# Editing a minibinder against a Brevundimonas surface-adhesin protein E-like domain

A strand tyrosine, met by alanine and histidine side chains from the binder, marks this site on the surface-adhesin protein E-like domain-containing protein of Brevundimonas. All structures and binding effects here are computed and would need experimental confirmation.

Target: MLTSILTALALGLMPVADQDPPISTAPVTDWHPFSRNATTAYLADAGQIVTTEGGTRVRMARVPLTGSDFSHEIDTYAFRCGSREIRFIATDTYDGTGALTDRYEETIEEWDTVNEGTNYGFLYEVVCNEKRSTQGSYPTVTAFIGQTR

Starting binder: MLTLEERFERLLAAALGAIGHHLEEARNAVDANDPELVIMLGKQVGRHLARGQRHPLLRDYFTDEVVGEFRAEVDAIVAANLAKTGTKVDPWAN

Computed backbone of the complex, before any changes:
Amino acid sequence: MLTSILTALALGLMPVADQDPPISTAPVTDWHPFSRNATTAYLADAGQIVTTEGGTRVRMARVPLTGSDFSHEIDTYAFRCGSREIRFIATDTYDGTGALTDRYEETIEEWDTVNEGTNYGFLYEVVCNEKRSTQGSYPTVTAFIGQTR
Amino acid sequence: MLTLEERFERLLAAALGAIGHHLEEARNAVDANDPELVIMLGKQVGRHLARGQRHPLLRDYFTDEVVGEFRAEVDAIVAANLAKTGTKVDPWAN
């Protein structure tokens, strides 16, 4: 009995070392441009739209079009599709090399109405009505940035 | 295990961090020509200020004077947005 317990623990299924094994599967991302203005492109990760009791979550990239590097930000939002509401969840900030440097997680859970004709209205259509760009998509935000330079 | 003072300090740092984040992102939203993001981020600042005013450990810090200073920072961002885009936004509505 004790031997079996010690053997399971010795296999290291739960302990984490400084160098974890590489994750064998990463989530597949699929970034669709859905809006832009003169200074900023907006993309949604259609590969990672997740529905739970807390709403339907999506990541949205905000990419400077006038920049010369890989800086960008990725917001996470939740939608209540039936009532046309949106809630901010988090922002990830990426530096000029495209590396993640900061994450802000929101603790307030209040919802706002999704206004038509805004970037968030367009995002709502991607998430809730499955609208997709006919101009293709990108596996990563940095792939988009590298192609649009 | 945290003392009351340690809980206050952690809660205050989190509240000020959240306000600071949204203020900085709102300034960036002006530069990005995104007035709807300016509105959303200003509303989030207001929500964090209101939570601080109601929270039993934070309310003595979030006086009318402190809240007024943060609201003035939002007002300055709104003014910069108006000057750049011609779009009036009111994050204090509702």

That tyrosine is target Y104. The 94-residue binder covers it with helix 1, while helix 2 reaches an acidic target loop carrying E106, E110 and D112. Each design edits the best binder so far, called the reference, and is compared with it.

## H22K and K43R

As a result of H22K and K43R, predicted affinity falls sharply. Binder H22 packs against target F88 and Y104 and hydrogen-bonds to Y104 and E106. Lysine keeps the Y104 packing and forms a salt bridge with E106, but gives up F88 and the bond to Y104. Binder Q44 also loses its bond to target E106. Binder K43 grazes target D112, whereas R43 finds no lasting partner. Losing the histidine ring may matter most, but neither edit is tested alone.

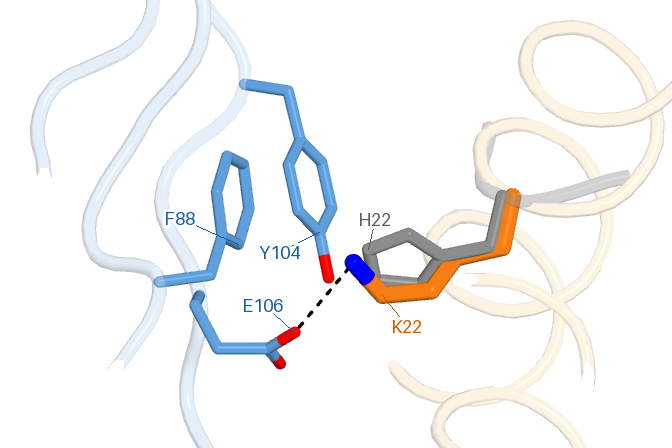
H22K with target F88, Y104 and E106, showing the old side chain in gray, the new in orange and the target in blue. In every panel, a dashed line is a polar contact in that particular model; the text counts only contacts that most of the models share.

## N28S and A32S

N28S and A32S leave the binder's modelled hold tighter. Binder N28 only brushes target E73, and serine there has no steady contact. Position 32 keeps its backbone hydrogen bonds to target N37 and T39, while nearby binder D34 gains packing against target Y42. The pair may help the binder's loop settle, and both edits enter the reference.

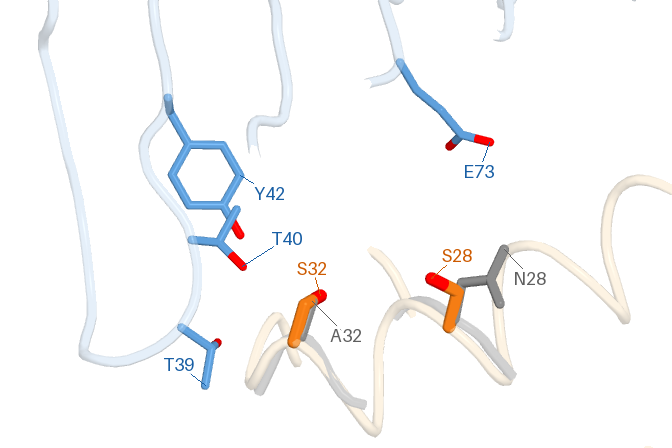
A32S and N28S with target T39, T40, Y42 and E73.

## H21Y and D34I

The computed change in binding for H21Y with D34I is a large decrease. In the reference, H21 rests against target T91 and Y104, and D34 hydrogen-bonds to target Y42. The edited binder cannot be placed reliably. Tyrosine may crowd its site, and an isoleucine side chain cannot hydrogen-bond, so either could be responsible.

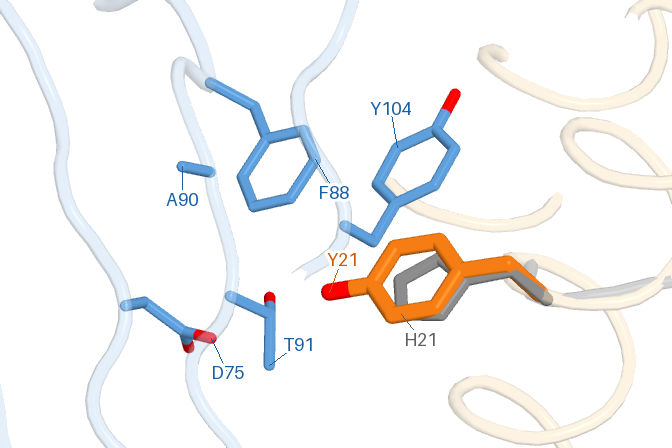
H21Y, overlaid on the reference pose, with target F88, T91 and Y104.

## A18R and E36D

With A18R and E36D on the binder, predicted binding is far down. Binder A18 lies against target Y104, and binder E36 against target T118 and Y120, but the new design's position is uncertain. Arginine adds considerable bulk and aspartate shortens an acidic side chain; this design cannot separate their effects.

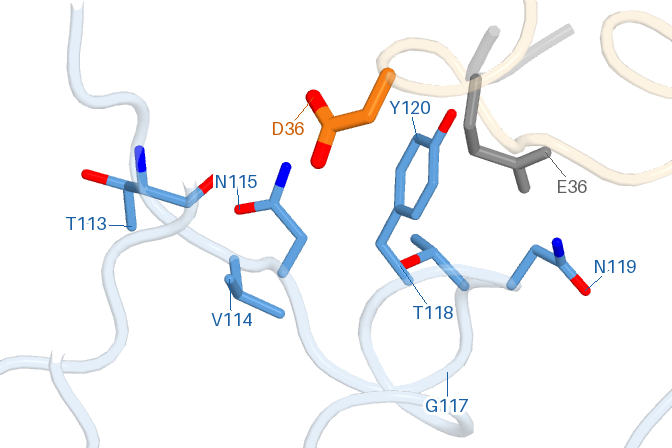
E36D with target G117, T118, N119 and Y120.

## S32V and E36K

S32V and E36K render the binder much less sticky in the prediction. No dependable arrangement emerges. Branched valine might disturb the backbone bonds to target N37 and T39, while lysine reverses the charge beside target T118 and Y120.

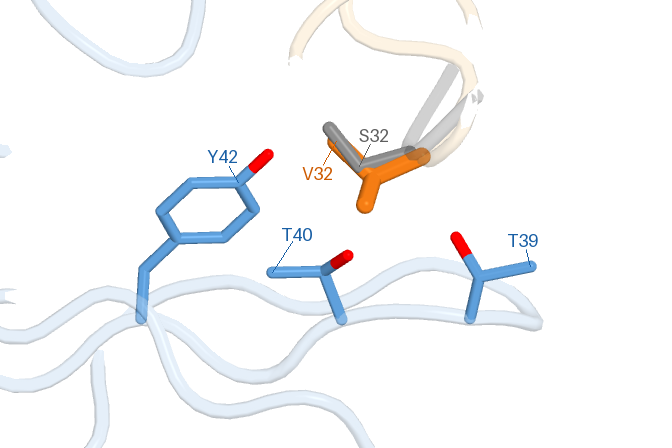
S32V, overlaid on the reference pose, with target T39, T40 and Y42.

## E25S

After E25S, predicted affinity roughly holds. Binder E25 forms a salt bridge with target R62 but also sits near the negative target E73. Serine engages neither, and binder D34 loses its packing on target Y42. Removing an attraction and a repulsion together plausibly evens out. The reference keeps E25.

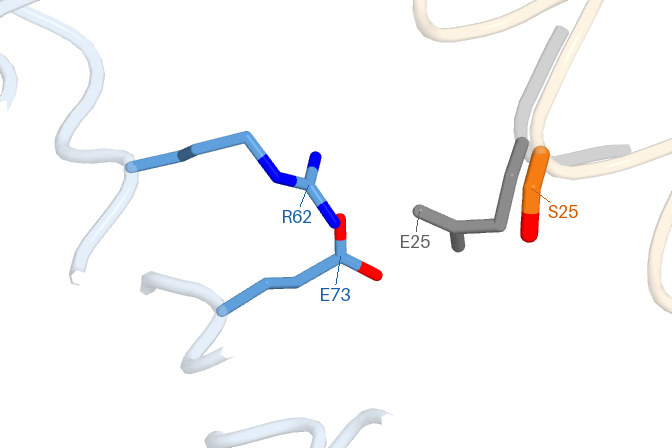
E25S with target R62 and E73.

## R47M

R47M leaves the expected hold on the target far looser. On helix 2, binder R47 lies along target I108 and E110 and forms salt bridges with E110 and D112. With methionine, the binder has no reliable placement. Methionine is long but neutral, which suggests that this acidic loop needs a positive partner as well as packing.

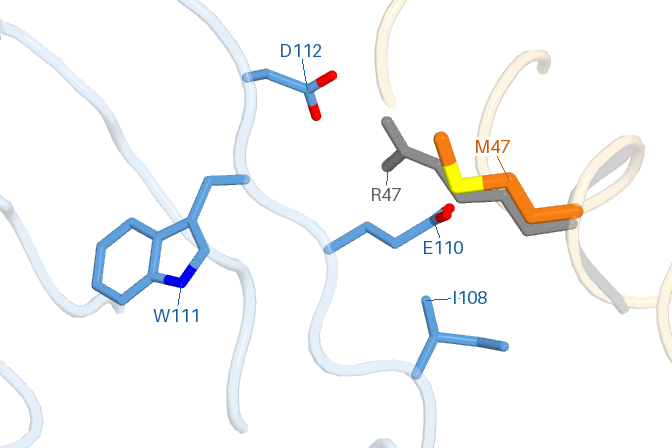
R47M, overlaid on the reference pose, with target I108, E110 and D112.

## D34L

For D34L, the computed change is a steep drop in binding. Binder D34, in the loop between helices 1 and 2, both touches and hydrogen-bonds to target Y42. The leucine design yields no trustworthy complex. Leucine branches like aspartate but is nonpolar, so the polar group probably matters here.

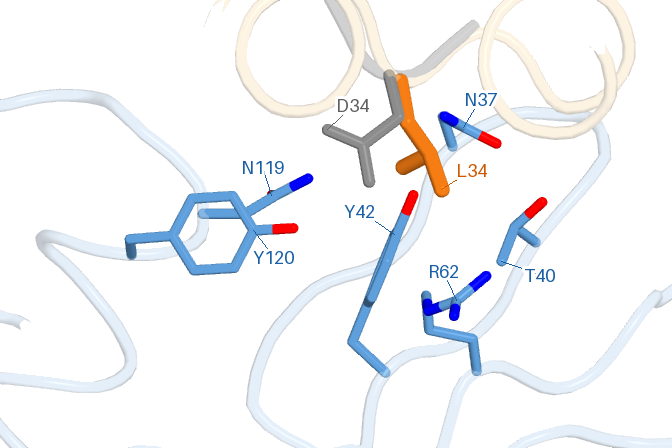
D34L, overlaid on the reference pose, with target N37, Y42 and R62.

## N94H

With N94H on the binder, predicted binding is about flat. Neither residue at this chain end steadily contacts the target. Elsewhere, binder D34 loses its packing on target Y42 and binder K43 a salt bridge with target D112, at no evident cost. The reference keeps N94.

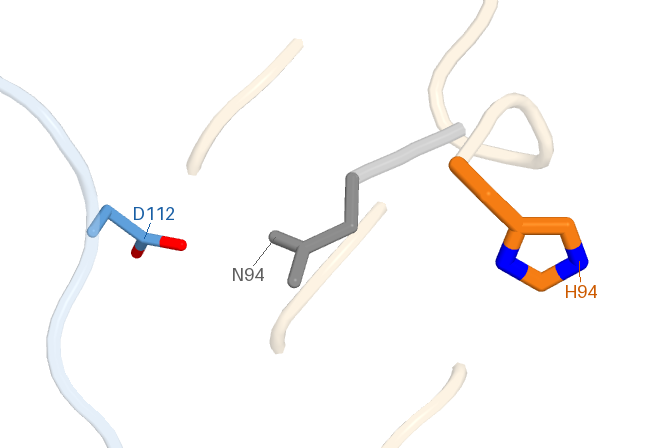
N94H with target D112.

## A18I

A18I makes the modelled binder far less sticky. Alanine on helix 1 sits directly against target Y104, and with isoleucine the binding arrangement becomes uncertain. Both are nonpolar, so size is the likely problem: a branched side chain may push the helix off the tyrosine.

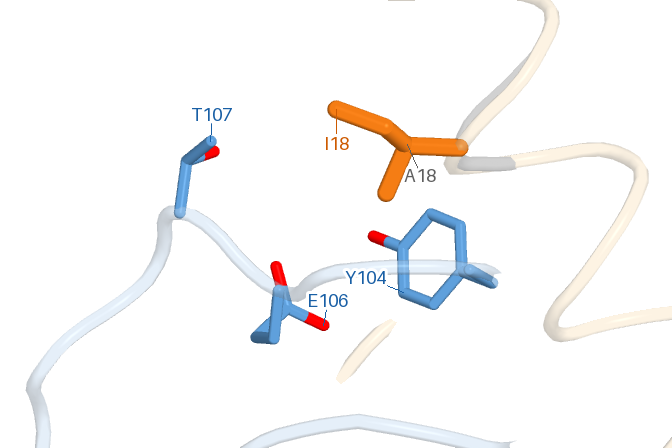
A18I, overlaid on the reference pose, with target Y104, E106 and T107.

## E36D

As a result of E36D alone, predicted affinity increases. Aspartate keeps the packing against target T118 and Y120 and adds a hydrogen bond to the backbone of target N119. The shorter side chain seems to position the same charge better, and E36D joins the reference. This also points to A18R as the likely cause of the loss when the two are paired.

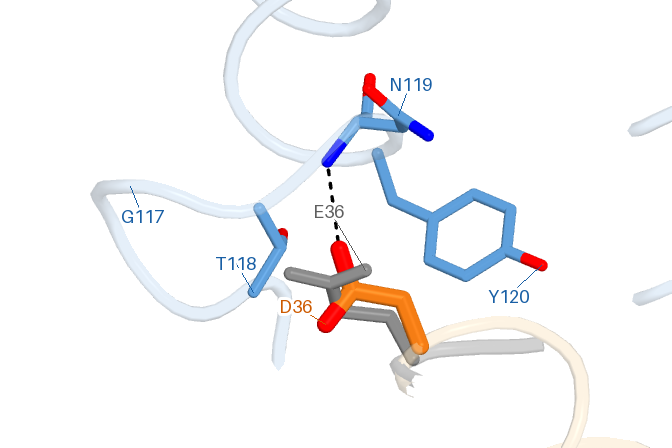
E36D with target G117, T118, N119 and Y120.

## A18E and M40E

A18E and M40E leave the computed hold much looser. In the reference, A18 meets target Y104 and M40 nestles against target Y77 and Y120. The new design has no convincing placement. Both edits put a charge where a nonpolar side chain covers an aromatic surface, so either or both could be costly.

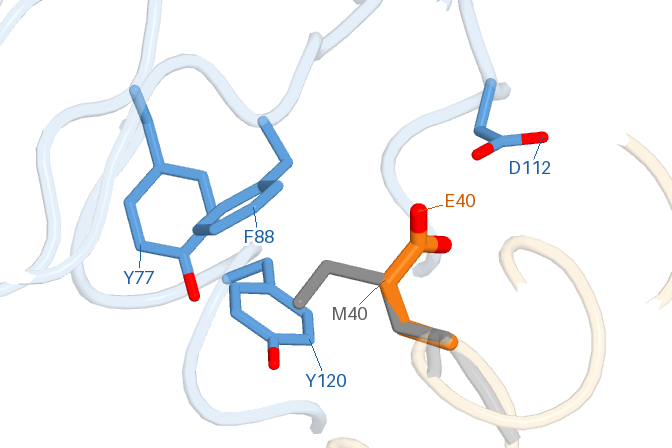
M40E, overlaid on the reference pose, with target Y77, F88 and Y120.

## E25N

The predicted change in binding for E25N is essentially none. Asparagine gives up the salt bridge with target R62 and only skims target E73, while binder M40 loses contact with target Y77. As with serine, relief from repulsion may offset the lost attraction. E25 stays.

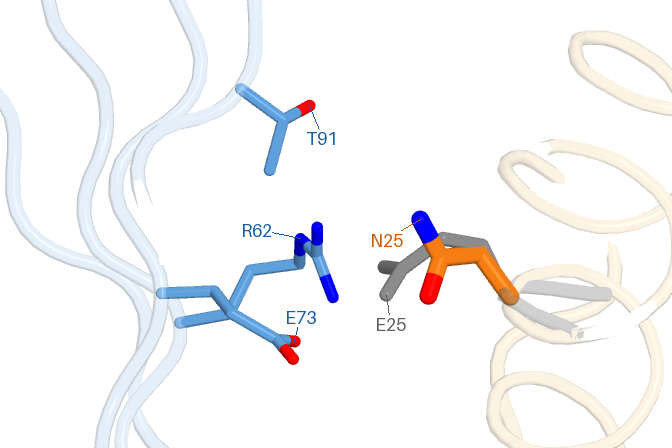
E25N with target R62, E73 and T91.

## D34G

With D34G, expected binding is far below the reference. The hydrogen bond to target Y42 disappears, and glycine scarcely reaches target N37 and Y42. The binder shifts, bringing its V89 against target R36 and its W92 against target F34 and S133. These additions evidently do not compensate. Glycine and leucine both lack a polar side chain, which suggests that aspartate's hydrogen bond helps locate the binder.

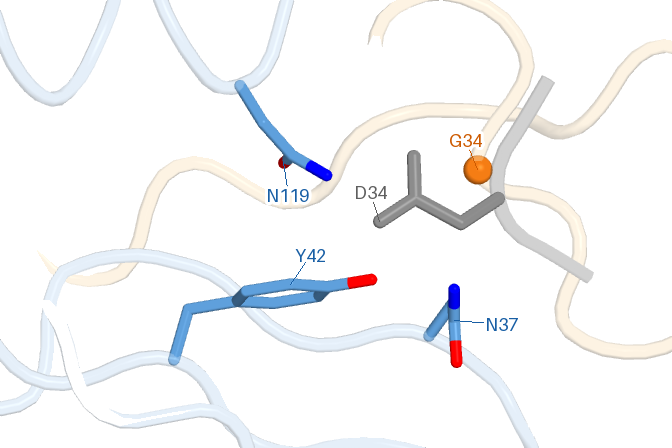
D34G with target N37, Y42 and N119.

## L41R

L41R renders the binder stickier in the prediction. Leucine on helix 2 makes no lasting target contact, but arginine forms a salt bridge with target D75, packs against F88 and hydrogen-bonds to T91. These gains appear to outweigh its closeness to the positive target R62, and the edit is kept.

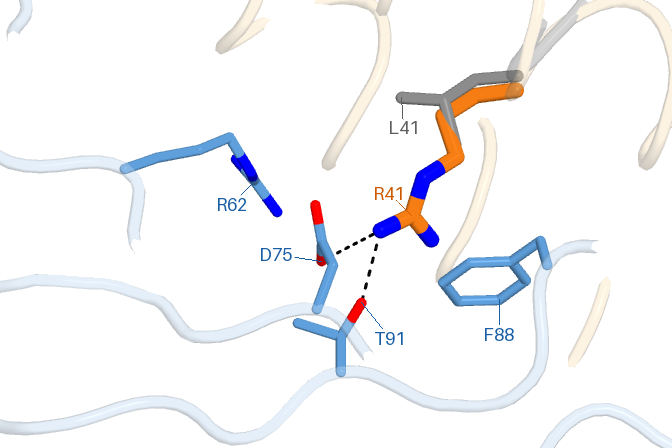
L41R with target R62, D75, F88 and T91.

## What this target wants

The best design overall carries N28S, A32S, E36D and L41R. It is predicted to bind far better than the start, with a confidently modelled interface.

Final binder: MLTLEERFERLLAAALGAIGHHLEEARSAVDSNDPDLVIMRGKQVGRHLARGQRHPLLRDYFTDEVVGEFRAEVDAIVAANLAKTGTKVDPWAN

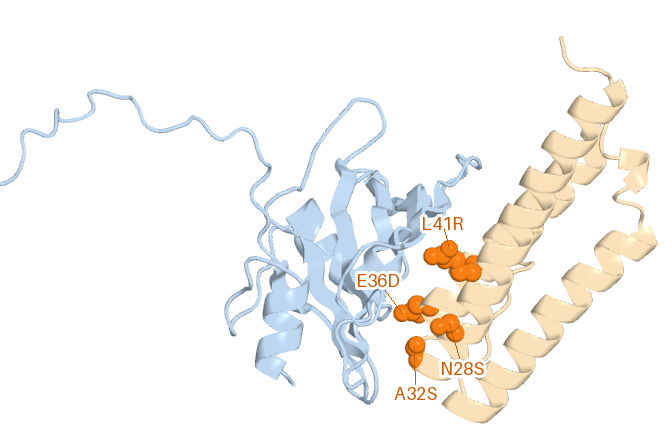
The final complex, with the target pale blue, the binder pale orange and side chains that differ from the start as orange spheres.

On binder helix 1, the predictions favor a small alanine at 18 against target Y104. They also support keeping H21 and H22 beside it, though these are edited only in pairs. Position 25 tolerates neutral polar residues, and serines at 28 and 32 are favored together. In the binder's loop, aspartate is preferred at 34, where it bonds to target Y42.

On helix 2, the predictions favor a short acid at 36 near the backbone of target N119, arginine at 41 reaching target D75, and arginine at 47 facing target E110 and D112. Binder M40 supplies nonpolar packing, while binder K43, Q44, H48 and R51 line the acidic loop, although their separate contributions are untested. The changes to avoid are added bulk at 18, loss of the polar side chain at 34 and loss of the positive charge at 47.